A phenylalanine on a loop is the landmark of this site, and several binder residues gather around it in the starting design. It belongs to the target, a tyrosine-specific protein phosphatase domain-containing protein from an Acidobacteriota bacterium.

Target sequence: MLFDYDEIIPGRLCVGTFVRPEDVRHLEDIGTTCIVSLQTDDDLAAYGVSLGDVLRACRGAGIEHRRVSTPDFDRAALAVKLPLCVAEVEAAIAPKSARVYLHCTAGINRSPTTAAAFLIRSRGYTAQEAYVYVVSRRDCEPYLEILERYEKILKGIL

Starting 79-residue minibinder: QKPPDEYTPEEQERYMLQIFVRIFARKAAIRNGLLPADPSASLSSLSDSDIEFLYNEFKEKAPGVPISFEEFKSILRNA

Computed backbone of the complex, before any changes:
Amino acid sequence: MLFDYDEIIPGRLCVGTFVRPEDVRHLEDIGTTCIVSLQTDDDLAAYGVSLGDVLRACRGAGIEHRRVSTPDFDRAALAVKLPLCVAEVEAAIAPKSARVYLHCTAGINRSPTTAAAFLIRSRGYTAQEAYVYVVSRRDCEPYLEILERYEKILKGIL
Amino acid sequence: QKPPDEYTPEEQERYMLQIFVRIFARKAAIRNGLLPADPSASLSSLSDSDIEFLYNEFKEKAPGVPISFEEFKSILRNA
């Protein structure tokens, strides 16, 4: 199976591919405390993933599971939901011992964009700094124009 | 190269296939000593025989994915 991830914030935040029930054991082994999924029901169905089986595996591993459905291939929908996506990451990472696994389907667009947006809001990055940082940690392509708009909204410019 | 949200459904499916092939190939190549673990290492530098090895591994692990060797090789060469 195609399970792949990278640490964005060492020891605290990973971004990667979707999670099957059998991948949860590995996430437990690396110390994951919370999974934040951006997948829709359609995303799960496309790759034959039973959400129920993932949730059962998470309960058995002591891993919290949070989901904010964001449609794939839809930059406008992601831009609208981005504040909620960031809020879920903030909540998941708030405990000092937390290690968060943030994912979409491929870990290329939606979850890297959310990770970068988290850095803008919670770590003081500009949109360009957050983009450059995330791509230095993972071979991925956050949506820079969404990040630039998000930064302007946070600053009250838009 | 256009933004992913401008893709037709057929282009979206092909895009996702290309991504997962590249992720698989990189992970398998590193595991088998064909590439260094450096994220900057290029899949396009692999020999044809290495690509064939990776293709056979991919077909074993993802038997339901209809991809020819030539398609698989093209994805890695155009990475």
């Amino acid at each position: 199976m195609l399970f792949d991830y990278d640490e964005i914030i060492p020891g605290r935040l990973c971004v990667g591919t979707f999670v099957r029930p059998e991948d949860v054991r590995h996430l437990e082994d690396i110390g994951t405390t919370c999974i934040v999924s951006l997948q829709t029901d359609d995303d799960l169905a496309a790759y034959g993933v039973s959400l129920g089986d993932v949730l059962r595996a998470c309960r058995g591993a002591g891993i919290e599971h949070r989901r904010v459905s964001t449609p794939d291939f839809d930059r406008a929908a992601l831009a609208v939901k981005l504040p909620l996506c960031v809020a879920e990451v903030e909540a998941a990472i708030a405990p000092k011992s937390a290690r968060v696994y943030l994912h979409c389907t491929a870990g290329i667009n939606r979850s890297p964009t959310t990770a970068a947006a988290f850095l803008i809001r919670s770590r003081g990055y500009t949109a360009q700094e957050a983009y450059v940082y995330v791509v230095s940690r993972r071979d991925c392509e956050p949506y820079l124009e969404i990040l630039e708009r998000y930064e302007k909204i946070l600053k009250g410019i838009l | 190269q256009k933004p992913p949200d401008e893709y037709t459904p057929e282009e979206q499916e092909r895009y996702m296939l290309q991504i997962f092939v590249r992720i698989f190939a990189r992970k398998a190549a590193i595991r088998n000593g064909l590439l260094p673990a450096d994220p900057s290492a290029s899949l396009s530098s692999l020999s044809d025989s290495d690509i064939e090895f990776l293709y056979n591994e991919f077909k074993e692990k993802a038997p339901g994915v209809p991809i020819s060797f030539e398609e698989f090789k093209s994805i890695l060469r155009n990475a």

All structures and binding effects here are computed, not measured, and could be mistaken. Each mutant alters the best binder so far, called the baseline, and is compared with it.

## Mutant 1: Q12->K

Q: Hypothetically, would Q12->K make binding worse or better?

A: Better, by prediction, so it enters the baseline. Both side chains rest on target F73 from the binder's first helix, which leaves no obvious local explanation. Elsewhere, binder K27 trades a hydrogen bond for a salt bridge with target D4, which may help.

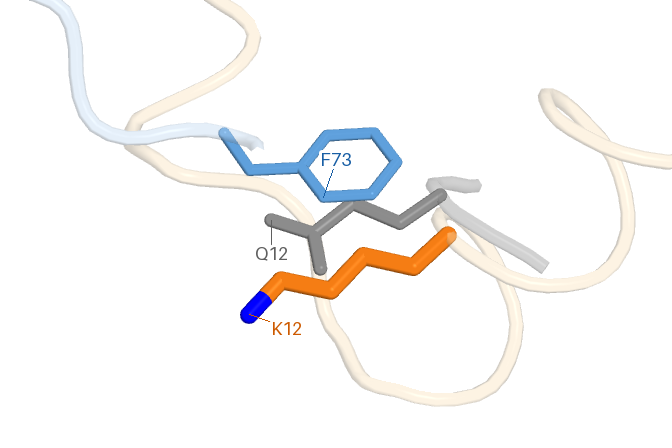
Q12->K beside target F73, with the old side chain gray, the new one orange and target residues blue. In every panel, a dashed line is a polar contact in that particular model; the text follows the consensus of the predictions, so the two can differ.

## Mutant 2: M16->L

Q: How would binding shift if the binder took on M16->L?

A: It would likely weaken sharply, so M16 stays. Methionine reaches from the first helix to target F73 and T105, while the mutant has no reliable placement. Leucine is also hydrophobic, suggesting that shape matters here.

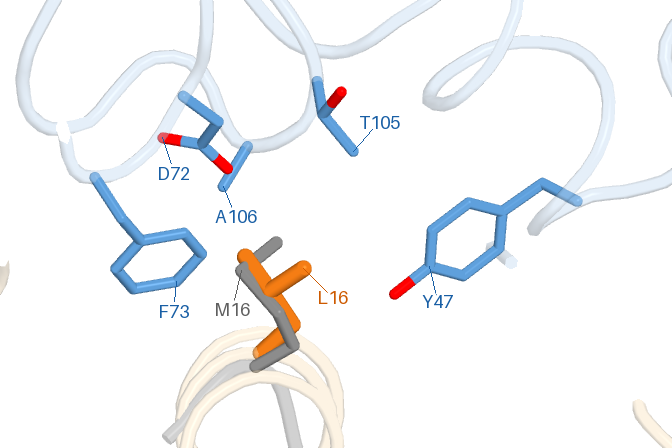
M16->L with target Y47, D72, F73, T105 and A106.

## Mutant 3: Y15->F

Q: After Y15->F, how well does this binder bind?

A: Probably far less well, and the baseline stands. Tyrosine lies against target F73 and hydrogen-bonds to N109. Phenylalanine lacks only the hydroxyl, yet no convincing complex emerges, which points to that bond as an anchor.

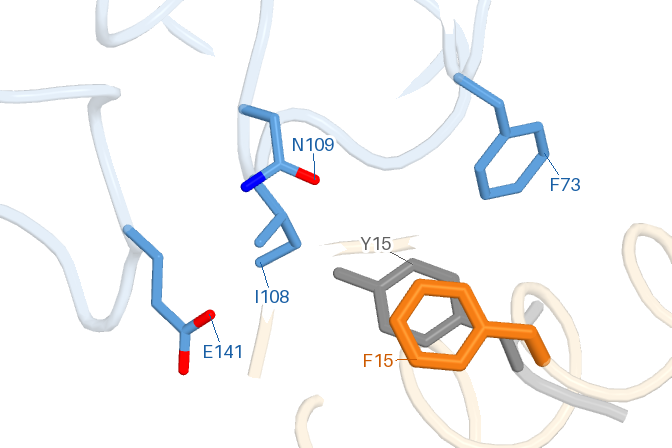
Y15->F with target F73, I108, N109 and E141.

## Mutant 4: P3->R

Q: Would P3->R make the binder better?

A: Probably not; it looks much worse and is dropped. This loop proline only grazes target R75, but the mutant's placement becomes uncertain. Arginine may repel R75, or the loop may need proline's stiffness.

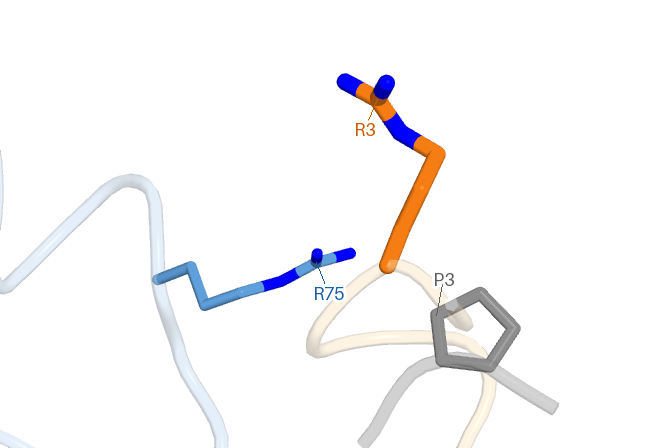
P3->R near target R75, overlaid on the baseline pose.

## Mutant 5: F20->V

Q: What would you expect F20->V to do to binding strength, if anything?

A: Probably weaken it greatly, so F20 stays. Its ring extends from the first helix to target L2, F18, Y47, T105 and A106. Valine yields no dependable pose, perhaps because this baseline relies on filling that patch.

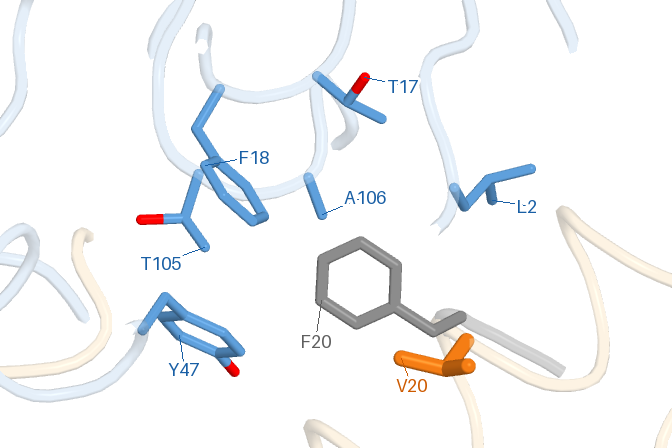
F20->V, overlaid on the baseline pose, with target L2, F18, Y47, T105 and A106.

## Mutant 6: P39->Y

Q: Would P39->Y make this binder worse at binding or better?

A: Neither, by prediction, so the baseline is unchanged. The loop proline touches target R137 and R138; tyrosine also reaches target D139 and hydrogen-bonds to D6. Meanwhile binder D5 loses its salt bridge with target R75, so gains and losses may cancel.

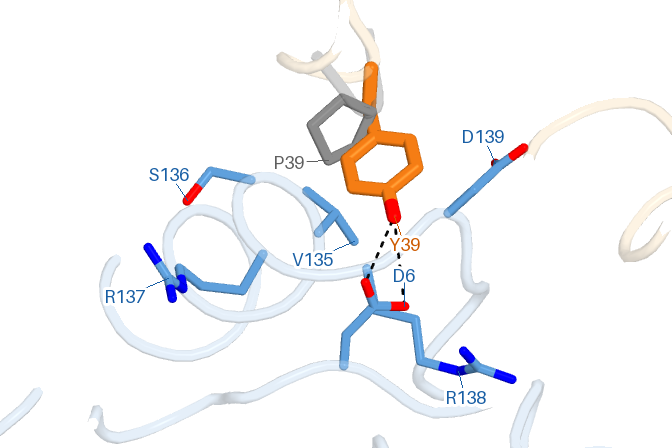
P39->Y with target D6, R137, R138 and D139.

## Mutant 7: F20->L

Q: How would binding shift with F20->L?

A: It would likely fall steeply, and the substitution is discarded. Leucine is larger than valine, but again the binder cannot be placed with confidence. In this baseline, hydrophobicity alone seems unable to replace the ring's broad contact around target L2 and Y47.

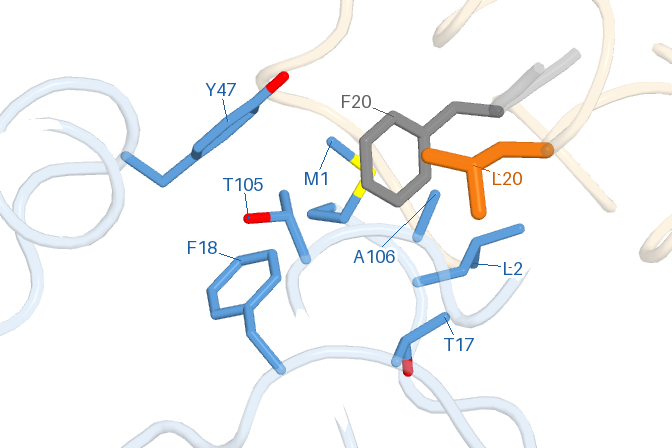
F20->L with target L2, F18, Y47, T105 and A106.

## Mutant 8: I23->F

Q: How well does the binder bind after I23->F?

A: Probably much less well, so I23 stays. From the first helix, isoleucine nestles against target L2, D4, A106 and I108. The mutant finds no clear fit, possibly because a rigid ring crowds this spot.

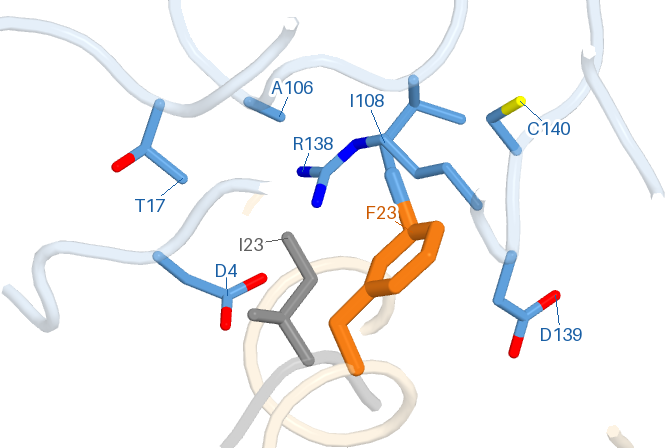
I23->F with target D4, A106, I108, R138 and D139.

## Mutant 9: R26->H

Q: Would R26->H improve the binder?

A: Probably not; it looks far worse and is set aside. Arginine forms a salt bridge with target D139. Histidine, shorter and mostly uncharged, presumably cannot maintain it, and the modelled complex becomes doubtful.

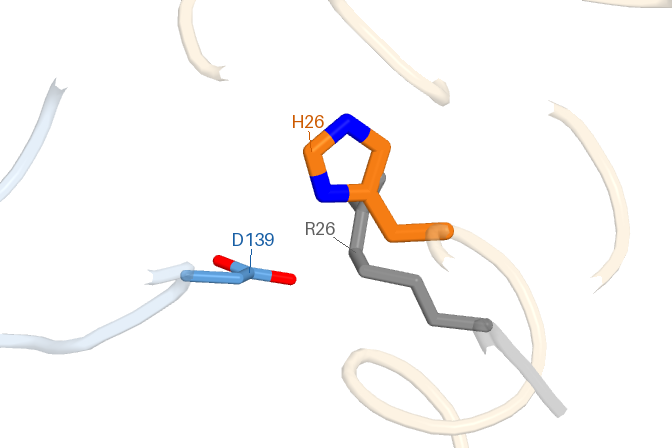
R26->H beside target D139.

## Mutant 10: Y15->M

Q: What should Y15->M do to binding strength?

A: Probably reduce it severely, so tyrosine remains. Methionine offers neither a ring for target F73 nor a hydroxyl for target N109, which may explain why no trustworthy pose appears.

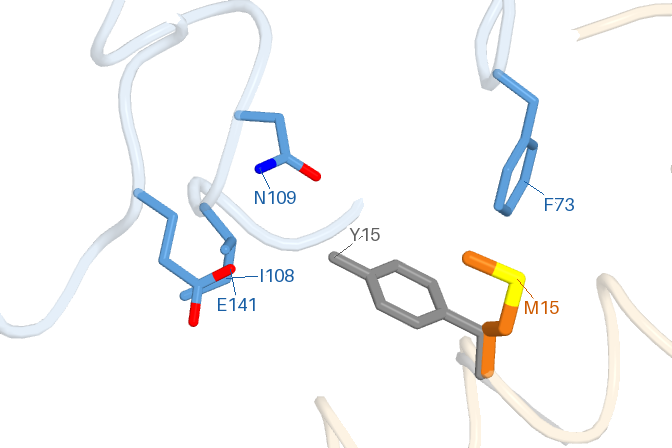
Y15->M, overlaid on the baseline pose, with target F73, I108, N109 and E141.

## Mutant 11: I23->R

Q: Hypothetically, is binding worse or better with I23->R?

A: Better, as modelled, and this becomes the baseline. Where isoleucine only packs, arginine hydrogen-bonds to the backbone of target A106, G107 and D139. Those bonds appear to outweigh the nearby positive charge of target R138. The whole binder also shifts, with its M16 leaving target T105 and its Y7 leaving target F73.

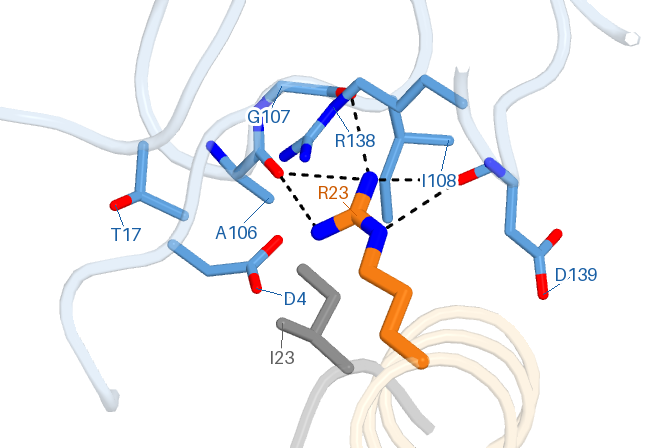
I23->R with target D4, A106, G107, R138 and D139.

## Mutant 12: R22->F

Q: How would binding respond to R22->F?

A: It would likely weaken a great deal, so R22 is kept. This first-helix arginine pairs with the negative charge of target D139. A neutral ring cannot, a plausible reason the mutant lacks a settled position.

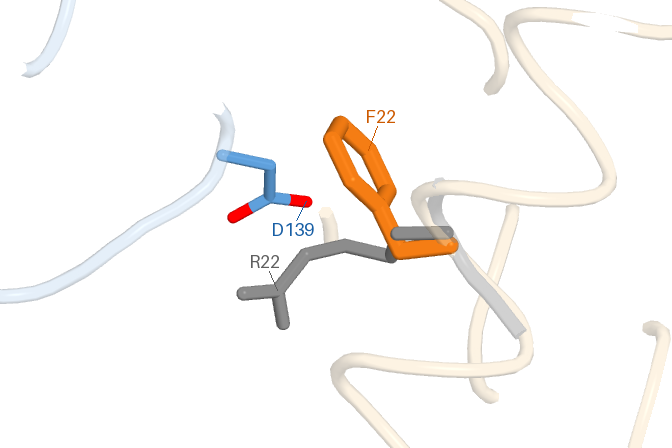
R22->F beside target D139, overlaid on the baseline pose.

## Mutant 13: Y15->D

Q: After Y15->D, how well does the binder hold on?

A: Probably far less well, and the baseline stands. Tyrosine now touches target F73 and I108 and hydrogen-bonds to N109 and E141. Aspartate gives no credible complex; it is likely too short and may repel target E141.

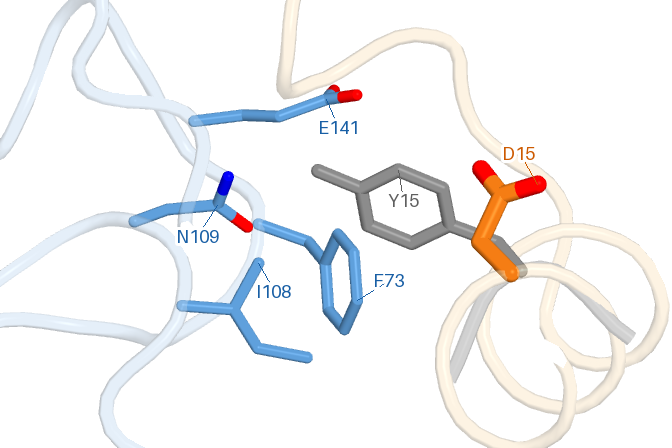
Y15->D, overlaid on the baseline pose, with target F73, I108, N109 and E141.

## Mutant 14: I19->F

Q: Would I19->F make the binder better?

A: Probably, yes, and it is carried forward. Isoleucine, on the first helix, meets target I108 and D139. Phenylalanine keeps both and reaches target C140, suggesting there is room here for a broader hydrophobic surface.

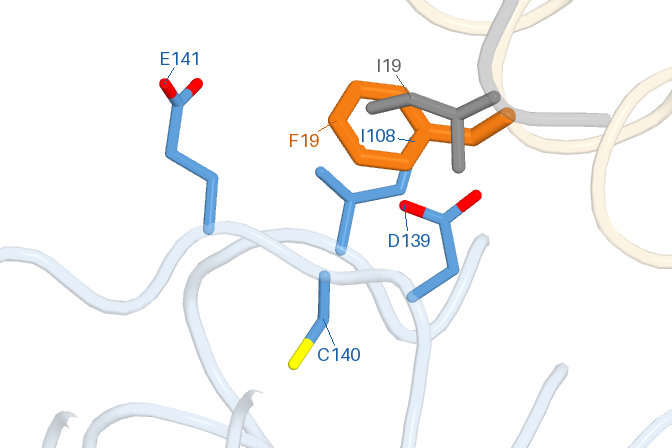
I19->F with target I108, D139, C140 and E141.

## Mutant 15: R23->Y

Q: What would you expect R23->Y to do to binding?

A: Probably weaken it drastically, so R23 stays. Tyrosine's hydroxyl is unlikely to replace arginine's bonds to the backbone of target A106, G107 and D139. As with phenylalanine here, the pose is unresolved, hinting that rings fit poorly.

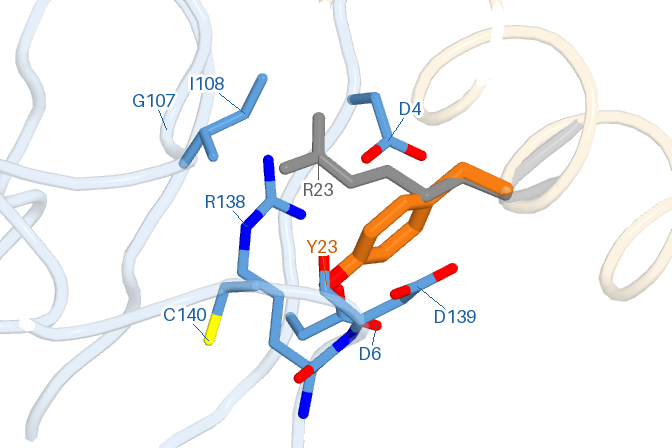
R23->Y with target D4, G107, I108, R138 and D139.

## Mutant 16: P4->T, M16->I and F20->T

Q: Together, would P4->T, M16->I and F20->T make binding worse or better?

A: Better, by prediction, and all three join the baseline. In the binder's opening loop, T4 keeps proline's contact with target F73 and adds a hydrogen bond to target Y143. I16 retains methionine's contacts with target F73 and I108 and adds A106. T20 merely brushes target L2, which binder F58 now touches.

No substitution can take the credit alone. Just before this change, F20 touches only target M1 and L2, so its ring may be more dispensable than when valine and leucine were tried.

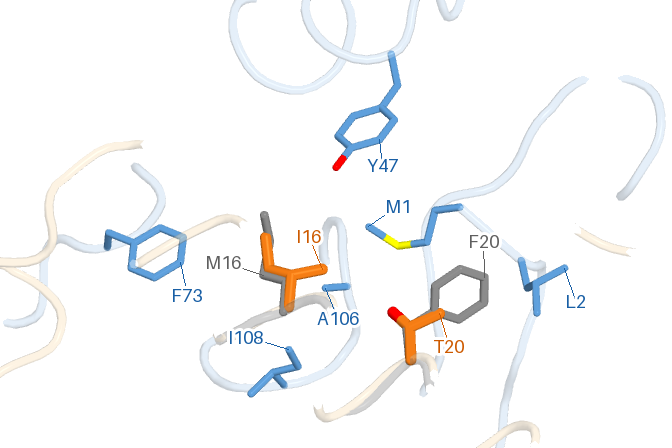
M16->I and F20->T with target M1, L2, Y47, F73, A106 and I108.

## Mutant 17: F19->R

Q: How would binding shift if the binder took on F19->R?

A: It would likely weaken, so F19 remains. Arginine still touches target I108 and C140 and adds salt bridges with D139 and E141. Binder R23, however, loses its bond to target G107 while gaining a bridge to target D4. Aromatic packing and that backbone bond may be worth more than the new charge pairs.

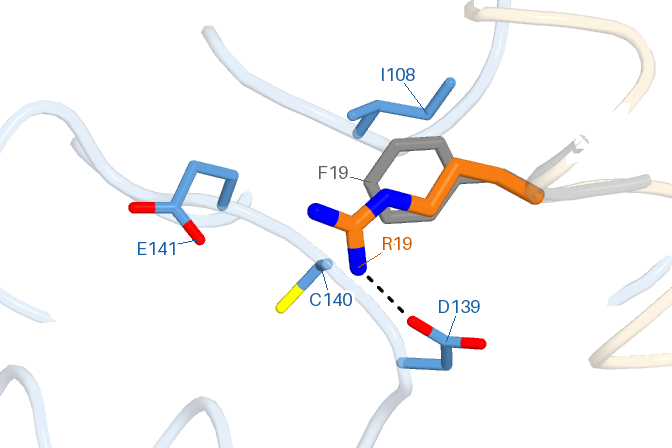
F19->R with target I108, D139, C140 and E141.

## What this target wants

The best design is mutant 16, carrying P4->T, Q12->K, M16->I, I19->F, F20->T and I23->R. It is predicted to be far better than the start, with a confidently modelled interface.

Final sequence: QKPTDEYTPEEKERYILQFTVRRFARKAAIRNGLLPADPSASLSSLSDSDIEFLYNEFKEKAPGVPISFEEFKSILRNA

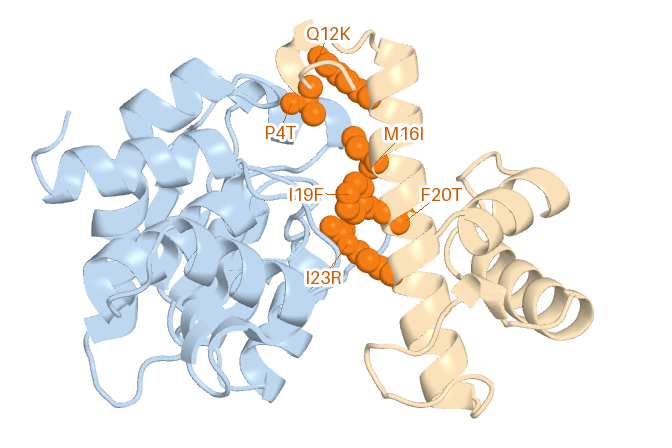
The final complex, with the target pale blue, the binder pale orange and side chains that differ from the start as orange spheres.

The predictions favor a helix that covers target F73 and I108 and is anchored by polar contacts. On the binder, that means lysine at 12, tyrosine at 15 for both ring and hydroxyl, a suitably shaped hydrophobe such as isoleucine at 16, and phenylalanine at 19. Arginine is favored at 22 and 26, apparently for acidic target D139, and at 23 for bonding to the target's backbone. The binder's opening loop adds contacts with target F73, R75 and Y143.

They disfavor rings at 22, 23 and 26, arginine at 3 or 19, leucine at 16, and every tested replacement of Y15. Position 20 seems to depend on context: shrinking it is costly while its ring fills a broad patch, but tolerated alongside other substitutions once the pose has shifted.